Q: What is the starting design, and how does it sit on its target, a methionine--tRNA ligase sequence (possibly a single domain) from the Microgenomates group?

Target: METINFEDFNKIDLRVGEILTAEKIPQTENLLRLVVDFGKLGKKKVITGIFRWYKPEELVGKQAIFVFNLAPKEIRGELSEAMILTAEQADGSYVIIVPQKKSPPGAKVF

Starting antibody Fv: VH: QVQLVESGGGLVKPGGSLRLSCAASGFTFSHYDMTWIRQAPGQGLEWVSYIKAVRNGTYYADSVKGRFTISRDNAKNSLFLQMNSLRVEDTAVYYCARDDIDPGPDVWGQGTTVTVSS VL: DIQMTQSPSSLSASVGDRVTITCRASQSIEISLNWYQQKPGKAPKLLIYAASLLASGVPSRFSGSGSGTDFTLTISSLQPEDFATYYCQQKYNQPALTFGQGTRLEIK

This is the structural model for those sequences.
Amino acid sequence: METINFEDFNKIDLRVGEILTAEKIPQTENLLRLVVDFGKLGKKKVITGIFRWYKPEELVGKQAIFVFNLAPKEIRGELSEAMILTAEQADGSYVIIVPQKKSPPGAKVF
Amino acid sequence: QVQLVESGGGLVKPGGSLRLSCAASGFTFSHYDMTWIRQAPGQGLEWVSYIKAVRNGTYYADSVKGRFTISRDNAKNSLFLQMNSLRVEDTAVYYCARDDIDPGPDVWGQGTTVTVSS
Amino acid sequence: DIQMTQSPSSLSASVGDRVTITCRASQSIEISLNWYQQKPGKAPKLLIYAASLLASGVPSRFSGSGSGTDFTLTISSLQPEDFATYYCQQKYNQPALTFGQGTRLEIK
């Protein structure tokens, strides 16, 4: 297990995002397309494979923690511009990481 | 062209060690989970080990836990399987495969043969 | 652990036949099931994912169905190149990837 310097941690820009839309991507088992609001930082499209545990209707309006400065990644032909944080559960499921209190979209996470 | 090429198989005595390699090309290796799957002579497919793209989480079948170590080097587009304390029942063709959460293991290498014999 | 059981273990069929292979999971895996084709001396090839979706380049004579615990692979009109061993594989509790024991399809 490798430790990191505080300087290494500072390279990661974590932000609160608010999910504006969520859609299941056709011809996939688990991929969702999210449009996420980061306030003054704008909106980003996020592709994530959590449909098995989260249906679109339960995600719209929720806030979550995102890696904001992730290099864009093509997933099944669509460009994903950030990454939602999840925690792996003992049963192999994933839960999203959310702020306990409502925060301004785009709020920094330390 | 998406391609995976395994190497490092061979003949080894019980209790010995081998290190398998899998060279990836034609796709962004660091974006994909990777897995090892083996097939004993005349038998079916058996999952061996899995490594995630994110945070390099590693997972093992019970039959190999504690003896095998999966690792990856994203800078070299390479996947590895260190096999220690080998047993006769580890004799198999070993395949590497890339995996994404959708559709799952979609590209496989040609396999490399490991024979564990006295 | 999720156990995958295929049926039959082997079968003989003629070109043009309709062939059905079944796969049963020991617990519900919803639709998280893939089918693979493996020819002698070759690596497995993905045919079907998510129980029923055809992988790229797979002929339409292949189809998959089922959900929960019972799944079926069907070849509607068998071709000479379809003689192979077929495996089902669950990915419901990924990263553990459990395969069925295989079904060998032989020429009659």

A: The structures and effects on binding described here are a model's predictions, plausible but unmeasured. Numbering runs sequentially along each chain, and binder residues carry a VH or VL label.

VH D102 lies against target T28, E29 and L31, hydrogen-bonds to the backbone of E29 and N30, and forms a salt bridge with R76. VL I31, S32 and A50 gather around target E29, VL Y49 and L53 meet target Q27, and VL Y92 rests on target R52. Elsewhere, VH H31, K52 and Y59 reach target K73, Y94 and E88, respectively.

Q: The first step is VL A50->M, at an alanine resting against target E29. Which binds more tightly, the variant or the starting design?

A: The starting design, by a wide predicted margin, so it remains the running best. The variant has no reliable docked position. Perhaps the space beside target E29 is too small for methionine.

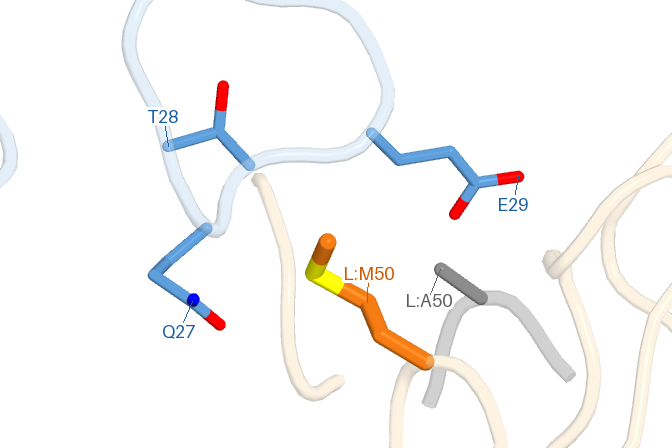
VL A50->M is shown near target Q27, T28 and E29, with the old side chain gray, the new one orange and target residues blue. The close-ups each come from a single predicted structure, whose polar contacts are dashed; some don't hold up in repeat predictions, and the text doesn't count them.

Q: VL K91 only grazes target E29 and R52. Does VL K91->I compromise binding?

A: Yes, severely, in the prediction. No dependable pose emerges, but the lysine's positive charge may matter near the acidic target E29 even with little direct contact.

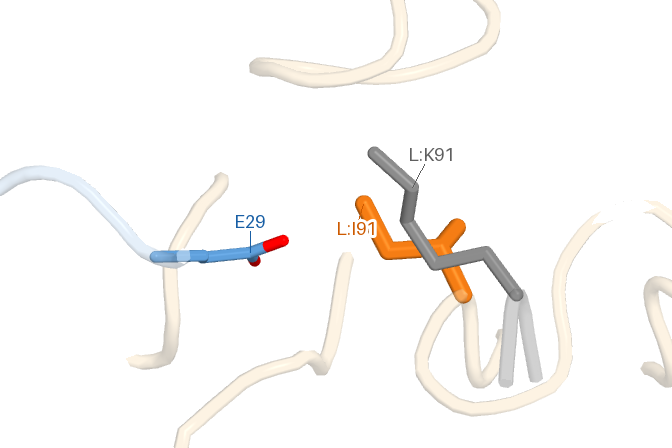
VL K91->I is shown with target E29.

Q: VL I31 also leans on target E29. Does VL I31->F favour or disfavour binding?

A: It is predicted to disfavour binding. The variant's placement is uncertain, so it is only an inference that a rigid ring fits here less well than the smaller, branched isoleucine.

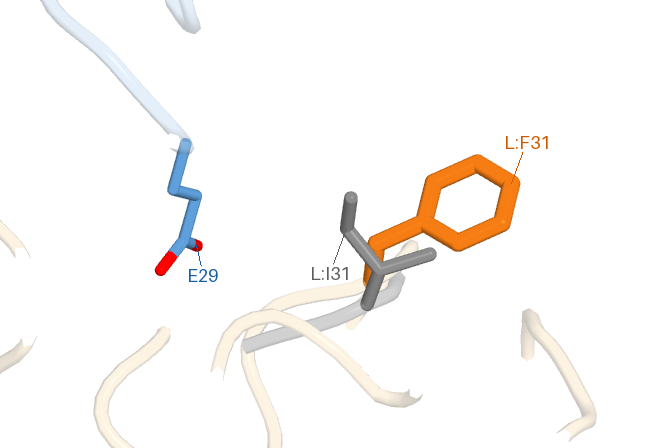
VL I31->F appears beside target E29.

Q: The next step combines VL A50->R, L53->H and Y92->F. The old residues contact target E29, Q27 and R52, respectively, the tyrosine adding a backbone hydrogen bond. How does this look for binding?

A: Poor; modelled binding deteriorates sharply, with no trustworthy pose. Arginine might seem a good partner for target E29, but like methionine it may be too large for that spot. With three swaps together, none can be singled out.

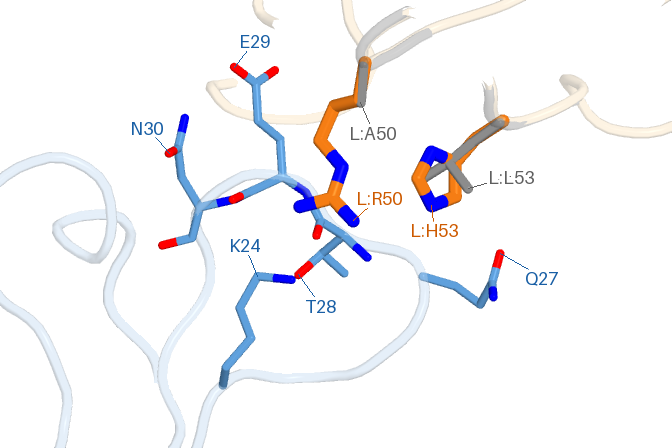
VL A50->R and L53->H are overlaid on the earlier design's pose, with target K24, Q27, T28, E29 and N30.

Q: Now take VH Y59->E, VH D102->F and VL E30->P. The tyrosine hydrogen-bonds to target E88, the aspartate holds the target's T28 to L31 loop and R76, and the glutamate brushes target R52. Which binds more tightly, this variant or the running best?

A: The running best is expected to bind far more tightly. The variant cannot be placed with confidence. An acid facing target E88, lost hydrogen bonds to the loop, or a proline constraining CDR-L1 could each contribute.

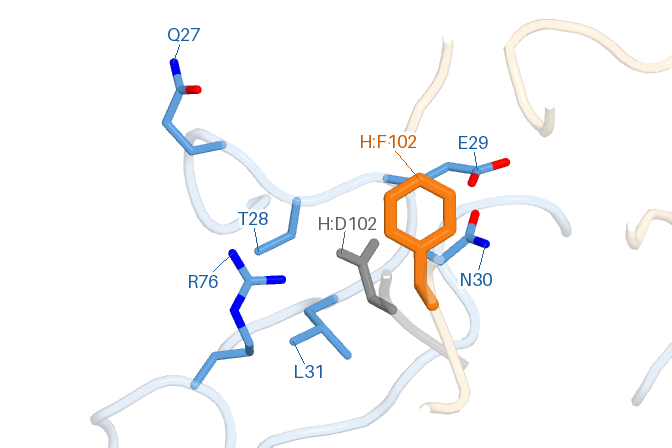
VH D102->F is overlaid on the earlier design's pose, with target Q27 to L31 and R76.

Q: Along with its loop hydrogen bonds and salt bridge, VH D102 sits close to the like charge of target E29. Does VH D102->Q alone compromise binding?

A: Yes, predicted binding falls steeply, and no clear pose remains. Any relief from repulsion seems outweighed by losing a short carboxylate that can accept backbone hydrogen bonds and pair with target R76.

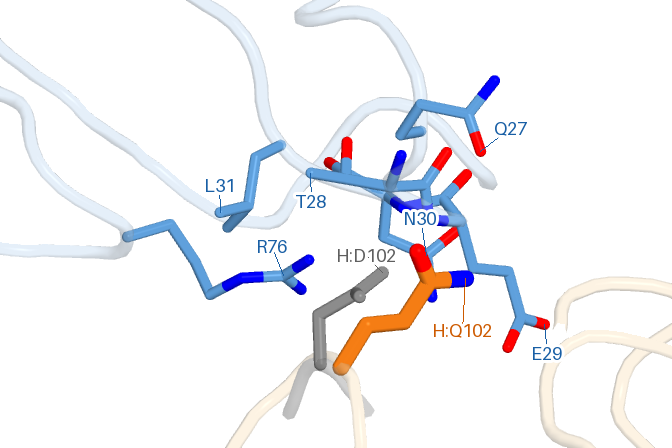
VH D102->Q is superimposed on the earlier design's pose, among target Q27 to L31 and R76.

Q: VH K52 hydrogen-bonds to target Y94. Does VH K52->T favour or disfavour binding?

A: It disfavours binding in the model. The new contacts are uncertain, but threonine is probably too short to reach target Y94, and it removes a positive charge near target E88.

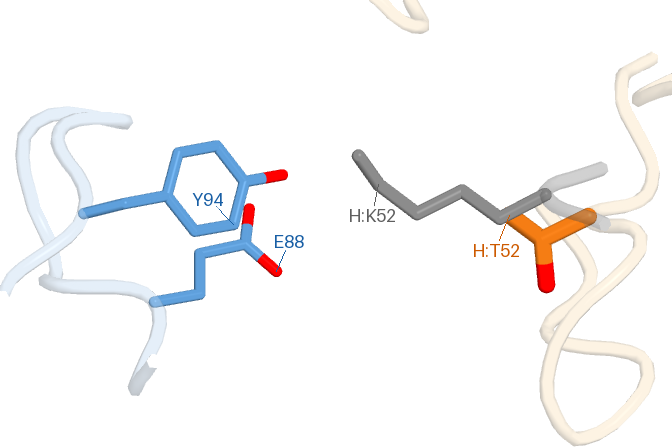
VH K52->T is shown with target E88 and Y94.

Q: How does VH D102->L look, replacing the aspartate that meets the target's T28 to L31 loop and R76?

A: Poor; computed binding is much weaker, again without a settled pose. Leucine branches much as aspartate does, but its side chain cannot hydrogen-bond, which suggests that shape alone is not enough here.

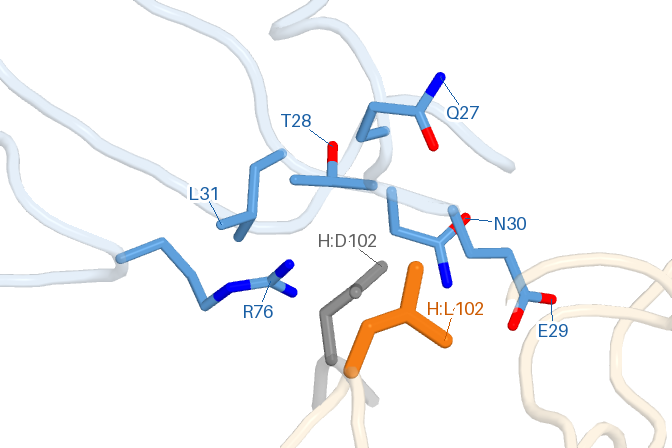
VH D102->L is laid over the earlier design's pose, with target Q27 to L31 and R76.

Q: VH H31 lies against target K73 and makes a backbone hydrogen bond to it. Which binds more tightly, the VH H31->W variant or the running best?

A: The variant is predicted to, and it becomes the running best. Tryptophan keeps the packing against target K73, though the hydrogen bond is not seen at this step, and VH K52 gains a salt bridge with target E88. The broader ring plausibly covers the hydrocarbon stretch of target K73 better.

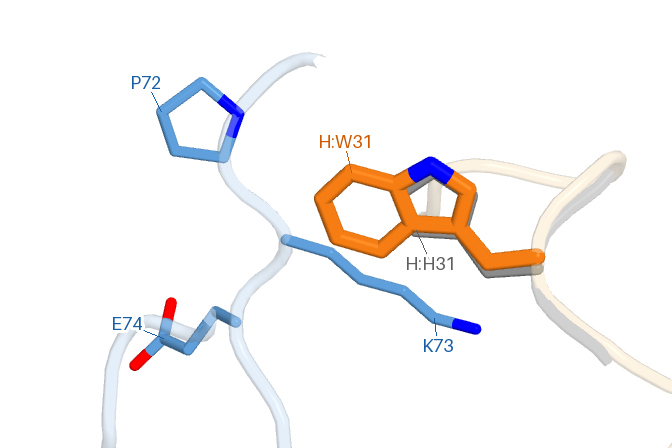
VH H31->W appears beside target P72, K73 and E74.

Q: On that background come VH P103->W, VL A55->F and VL Q94->R. The proline just skims target R76, and the other two have no lasting target contact. Does the combination compromise binding?

A: No, it is a predicted improvement, and all three swaps carry forward. VH W103 lies against target R76, while neither new VL residue makes steady contact. Target R76 trades its bonds with VH D102 and VL Y49 for a salt bridge with VH D100. VH I101 settles against target L31, and the close like-charge pairing of VH D102 with target E29 disappears. Aromatic rings suit arginine's flat, charged end, but this step alone cannot assign the credit.

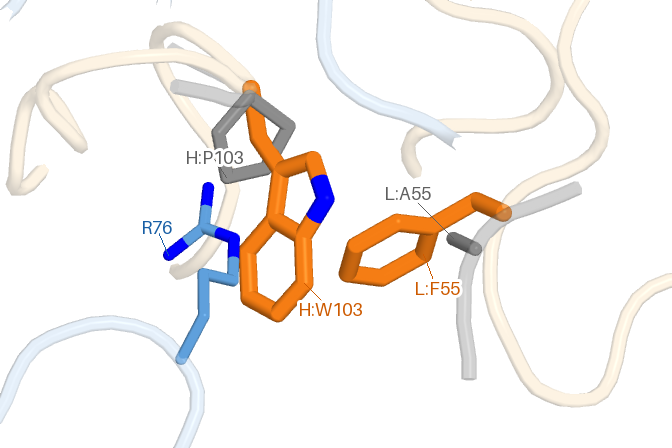
VH P103->W and VL A55->F are shown with target R76.

Q: VL S32 hydrogen-bonds to target E29. Does VL S32->R favour or disfavour binding?

A: It strongly disfavours modelled binding, leaving no convincing pose. Arginine probably overfills a serine-sized space, and it would bring positive charge near target R52.

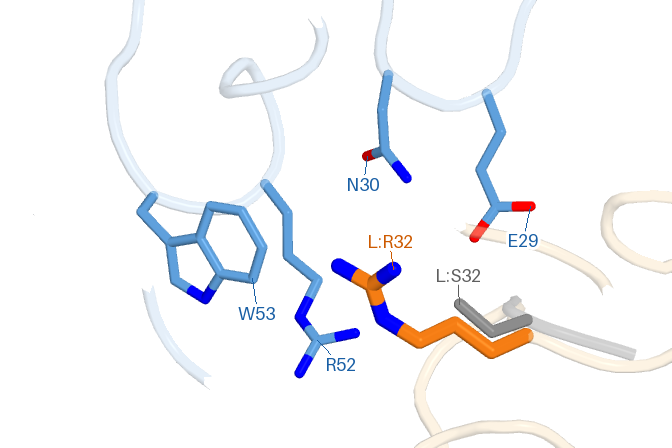
VL S32->R is overlaid on the earlier design's pose, with target E29, N30, R52 and W53.

Q: In the running best, VL E30 rests against target R52. How does VL E30->D look?

A: Unremarkable, with predicted binding about the same, so the glutamate stays. The shorter aspartate makes no consistent target contact, suggesting that this bit of packing contributes little.

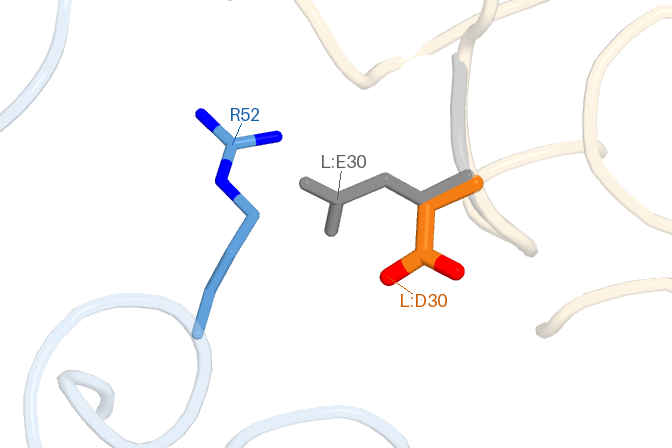
VL E30->D appears with target R52.

Q: VH W103->P restores proline where tryptophan lies against target R76. Which binds more tightly, this variant or the running best?

A: The running best, by a large computed margin. Proline hardly reaches target R76, which returns to VH D102 and VL Y49 and loses its salt bridge with VH D100. VH I101 shifts from target L31 to N30. Because VL F55 and R94 are still present, this step isolates the tryptophan as important, probably through both its own packing and the arrangement it supports.

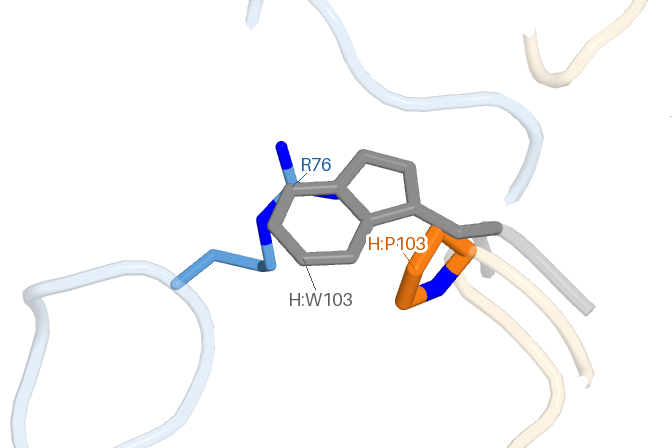
VH W103->P is shown with target R76.

Q: VL P95 has no persistent contact with the target. Does VL P95->L compromise binding?

A: No, binding is expected to improve, and this variant becomes the running best. Leucine reaches target E88 and G92. It likely adds packing surface that proline leaves unused, though freeing the CDR-L3 backbone could also help.

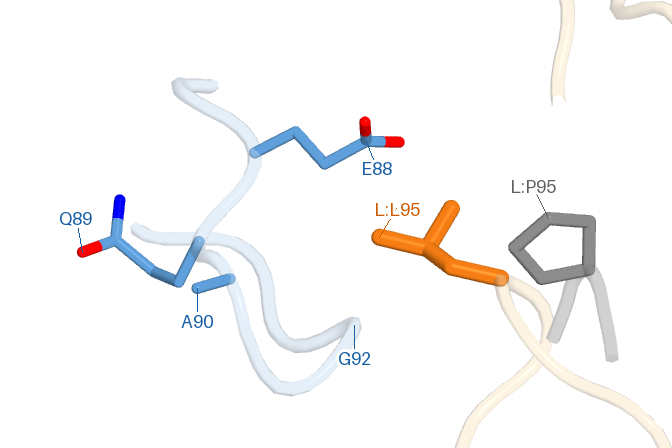
VL P95->L appears near target E88, Q89, A90 and G92.

Q: Consider VH D100->E, D102->E and W103->F together. VH D100 pairs with target R76, VH D102 holds the target's T28 to L31 loop, and VH W103 covers target R76. Do these swaps favour or disfavour binding?

A: They heavily disfavour it in the prediction. VH E102 keeps the loop contacts and VH F103 still meets target R76, but VH E100 loses the salt bridge. VL Y49 regains its hydrogen bond to target R76, and VL L53 loses contact with target T28. Each swap preserves chemical character, so exact size and reach seem to matter, although the blame cannot be divided.

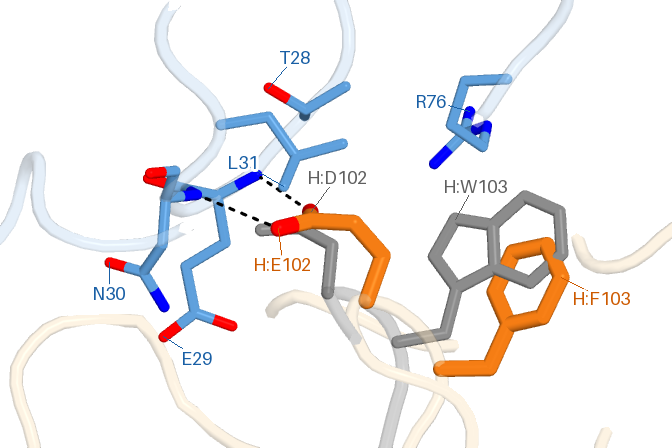
VH D102->E and W103->F are shown with target T28 to L31 and R76.

Q: How does VH W103->I look, exchanging the ring against target R76 for a branched side chain?

A: Poor; modelled binding deteriorates. Isoleucine makes only glancing contact with target R76, which again leaves VH D100 for VH D102 and VL Y49, and VH I101 comes away from target L31. As with proline, a nonpolar side chain seems insufficient without tryptophan's broad face.

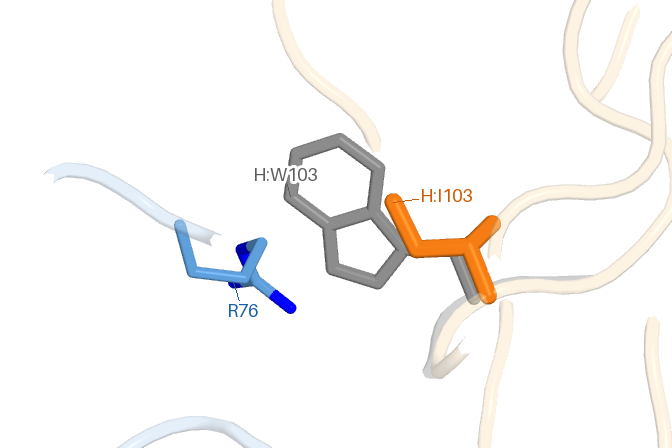
VH W103->I appears beside target R76.

Q: VL Y92 lies against target R52 and makes a backbone hydrogen bond to it. Which binds more tightly, the VL Y92->F variant or the running best?

A: Neither; they look about equivalent in the model, and the tyrosine stays. Phenylalanine keeps both interactions, although VL L53 loses contact with target T28. The ring and backbone appear to do the work, with little need for the hydroxyl.

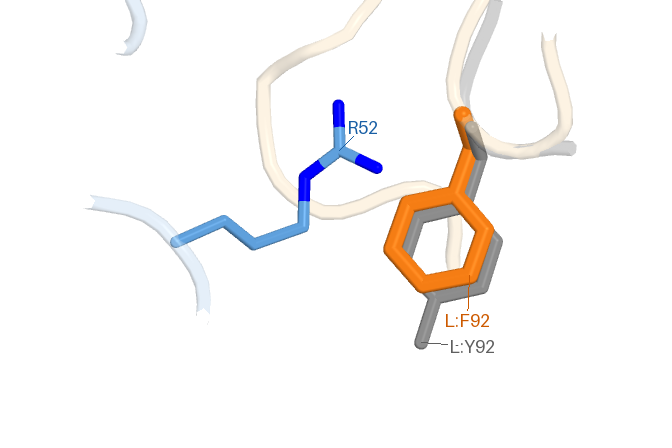
VL Y92->F is shown with target R52.

Q: Take VH K52->R, VL Y49->D and VL N93->Y. The lysine bonds to target E88 and Y94, the framework tyrosine rests on target Q27 and hydrogen-bonds to its backbone, and the asparagine grazes target D91 and G92. Does this set compromise binding?

A: Yes, the predicted loss is large, and the swaps are dropped. With no reliable pose, the contacts cannot show which is responsible. Removing the ring against target Q27 and altering the geometry at target E88 are both plausible costs.

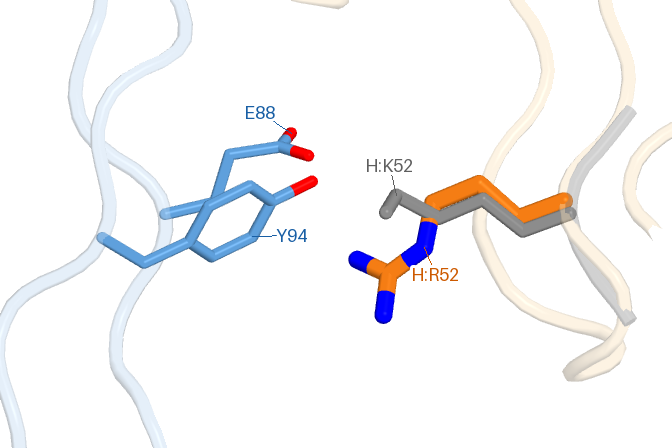
VH K52->R is overlaid on the earlier design's pose, with target E88 and Y94.

Q: Which design comes out best overall?

A: The one carrying VH H31->W and P103->W with VL A55->F, Q94->R and P95->L. It is predicted to bind far better than the start, and its interface is modelled with confidence.

Its sequence is: VH: QVQLVESGGGLVKPGGSLRLSCAASGFTFSWYDMTWIRQAPGQGLEWVSYIKAVRNGTYYADSVKGRFTISRDNAKNSLFLQMNSLRVEDTAVYYCARDDIDWGPDVWGQGTTVTVSS VL: DIQMTQSPSSLSASVGDRVTITCRASQSIEISLNWYQQKPGKAPKLLIYAASLLFSGVPSRFSGSGSGTDFTLTISSLQPEDFATYYCQQKYNRLALTFGQGTRLEIK

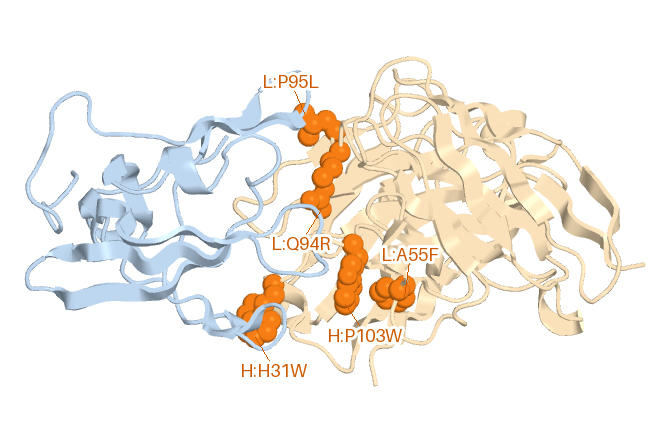
The whole final complex is shown with the target pale blue, the binder pale orange and the side chains that differ from the start as orange spheres.

Q: What does this target want from a binder?

A: The predictions favour a CDR-H3 that holds both the target's T28 to L31 loop and R76. That means aspartate at VH 102 for the loop backbone, isoleucine at VH 101 against target L31 and I75, and aspartate at VH 100 with tryptophan at VH 103 for the arginine. Around target E29, they favour small residues at VL 32 and 50, isoleucine at VL 31, and lysine at VL 91, which forms a salt bridge with it in the final design.

Further out, they favour tryptophan at VH 31 against target K73, lysine at VH 52 for target E88 and Y94, and leucine at VL 95 against target E88 and G92. The tyrosines at VH 59 and VL 49 supply hydrogen bonds, though neither is changed alone. VL 92 accepts tyrosine or phenylalanine, and VL 30 either acid.

The predictions argue against crowding target E29, even with an opposite charge, against removing the charges at VH 52, VH 102 or VL 91, and against shrinking VH W103. Added bulk looks most useful against target K73, R76 and the E88 and G92 patch.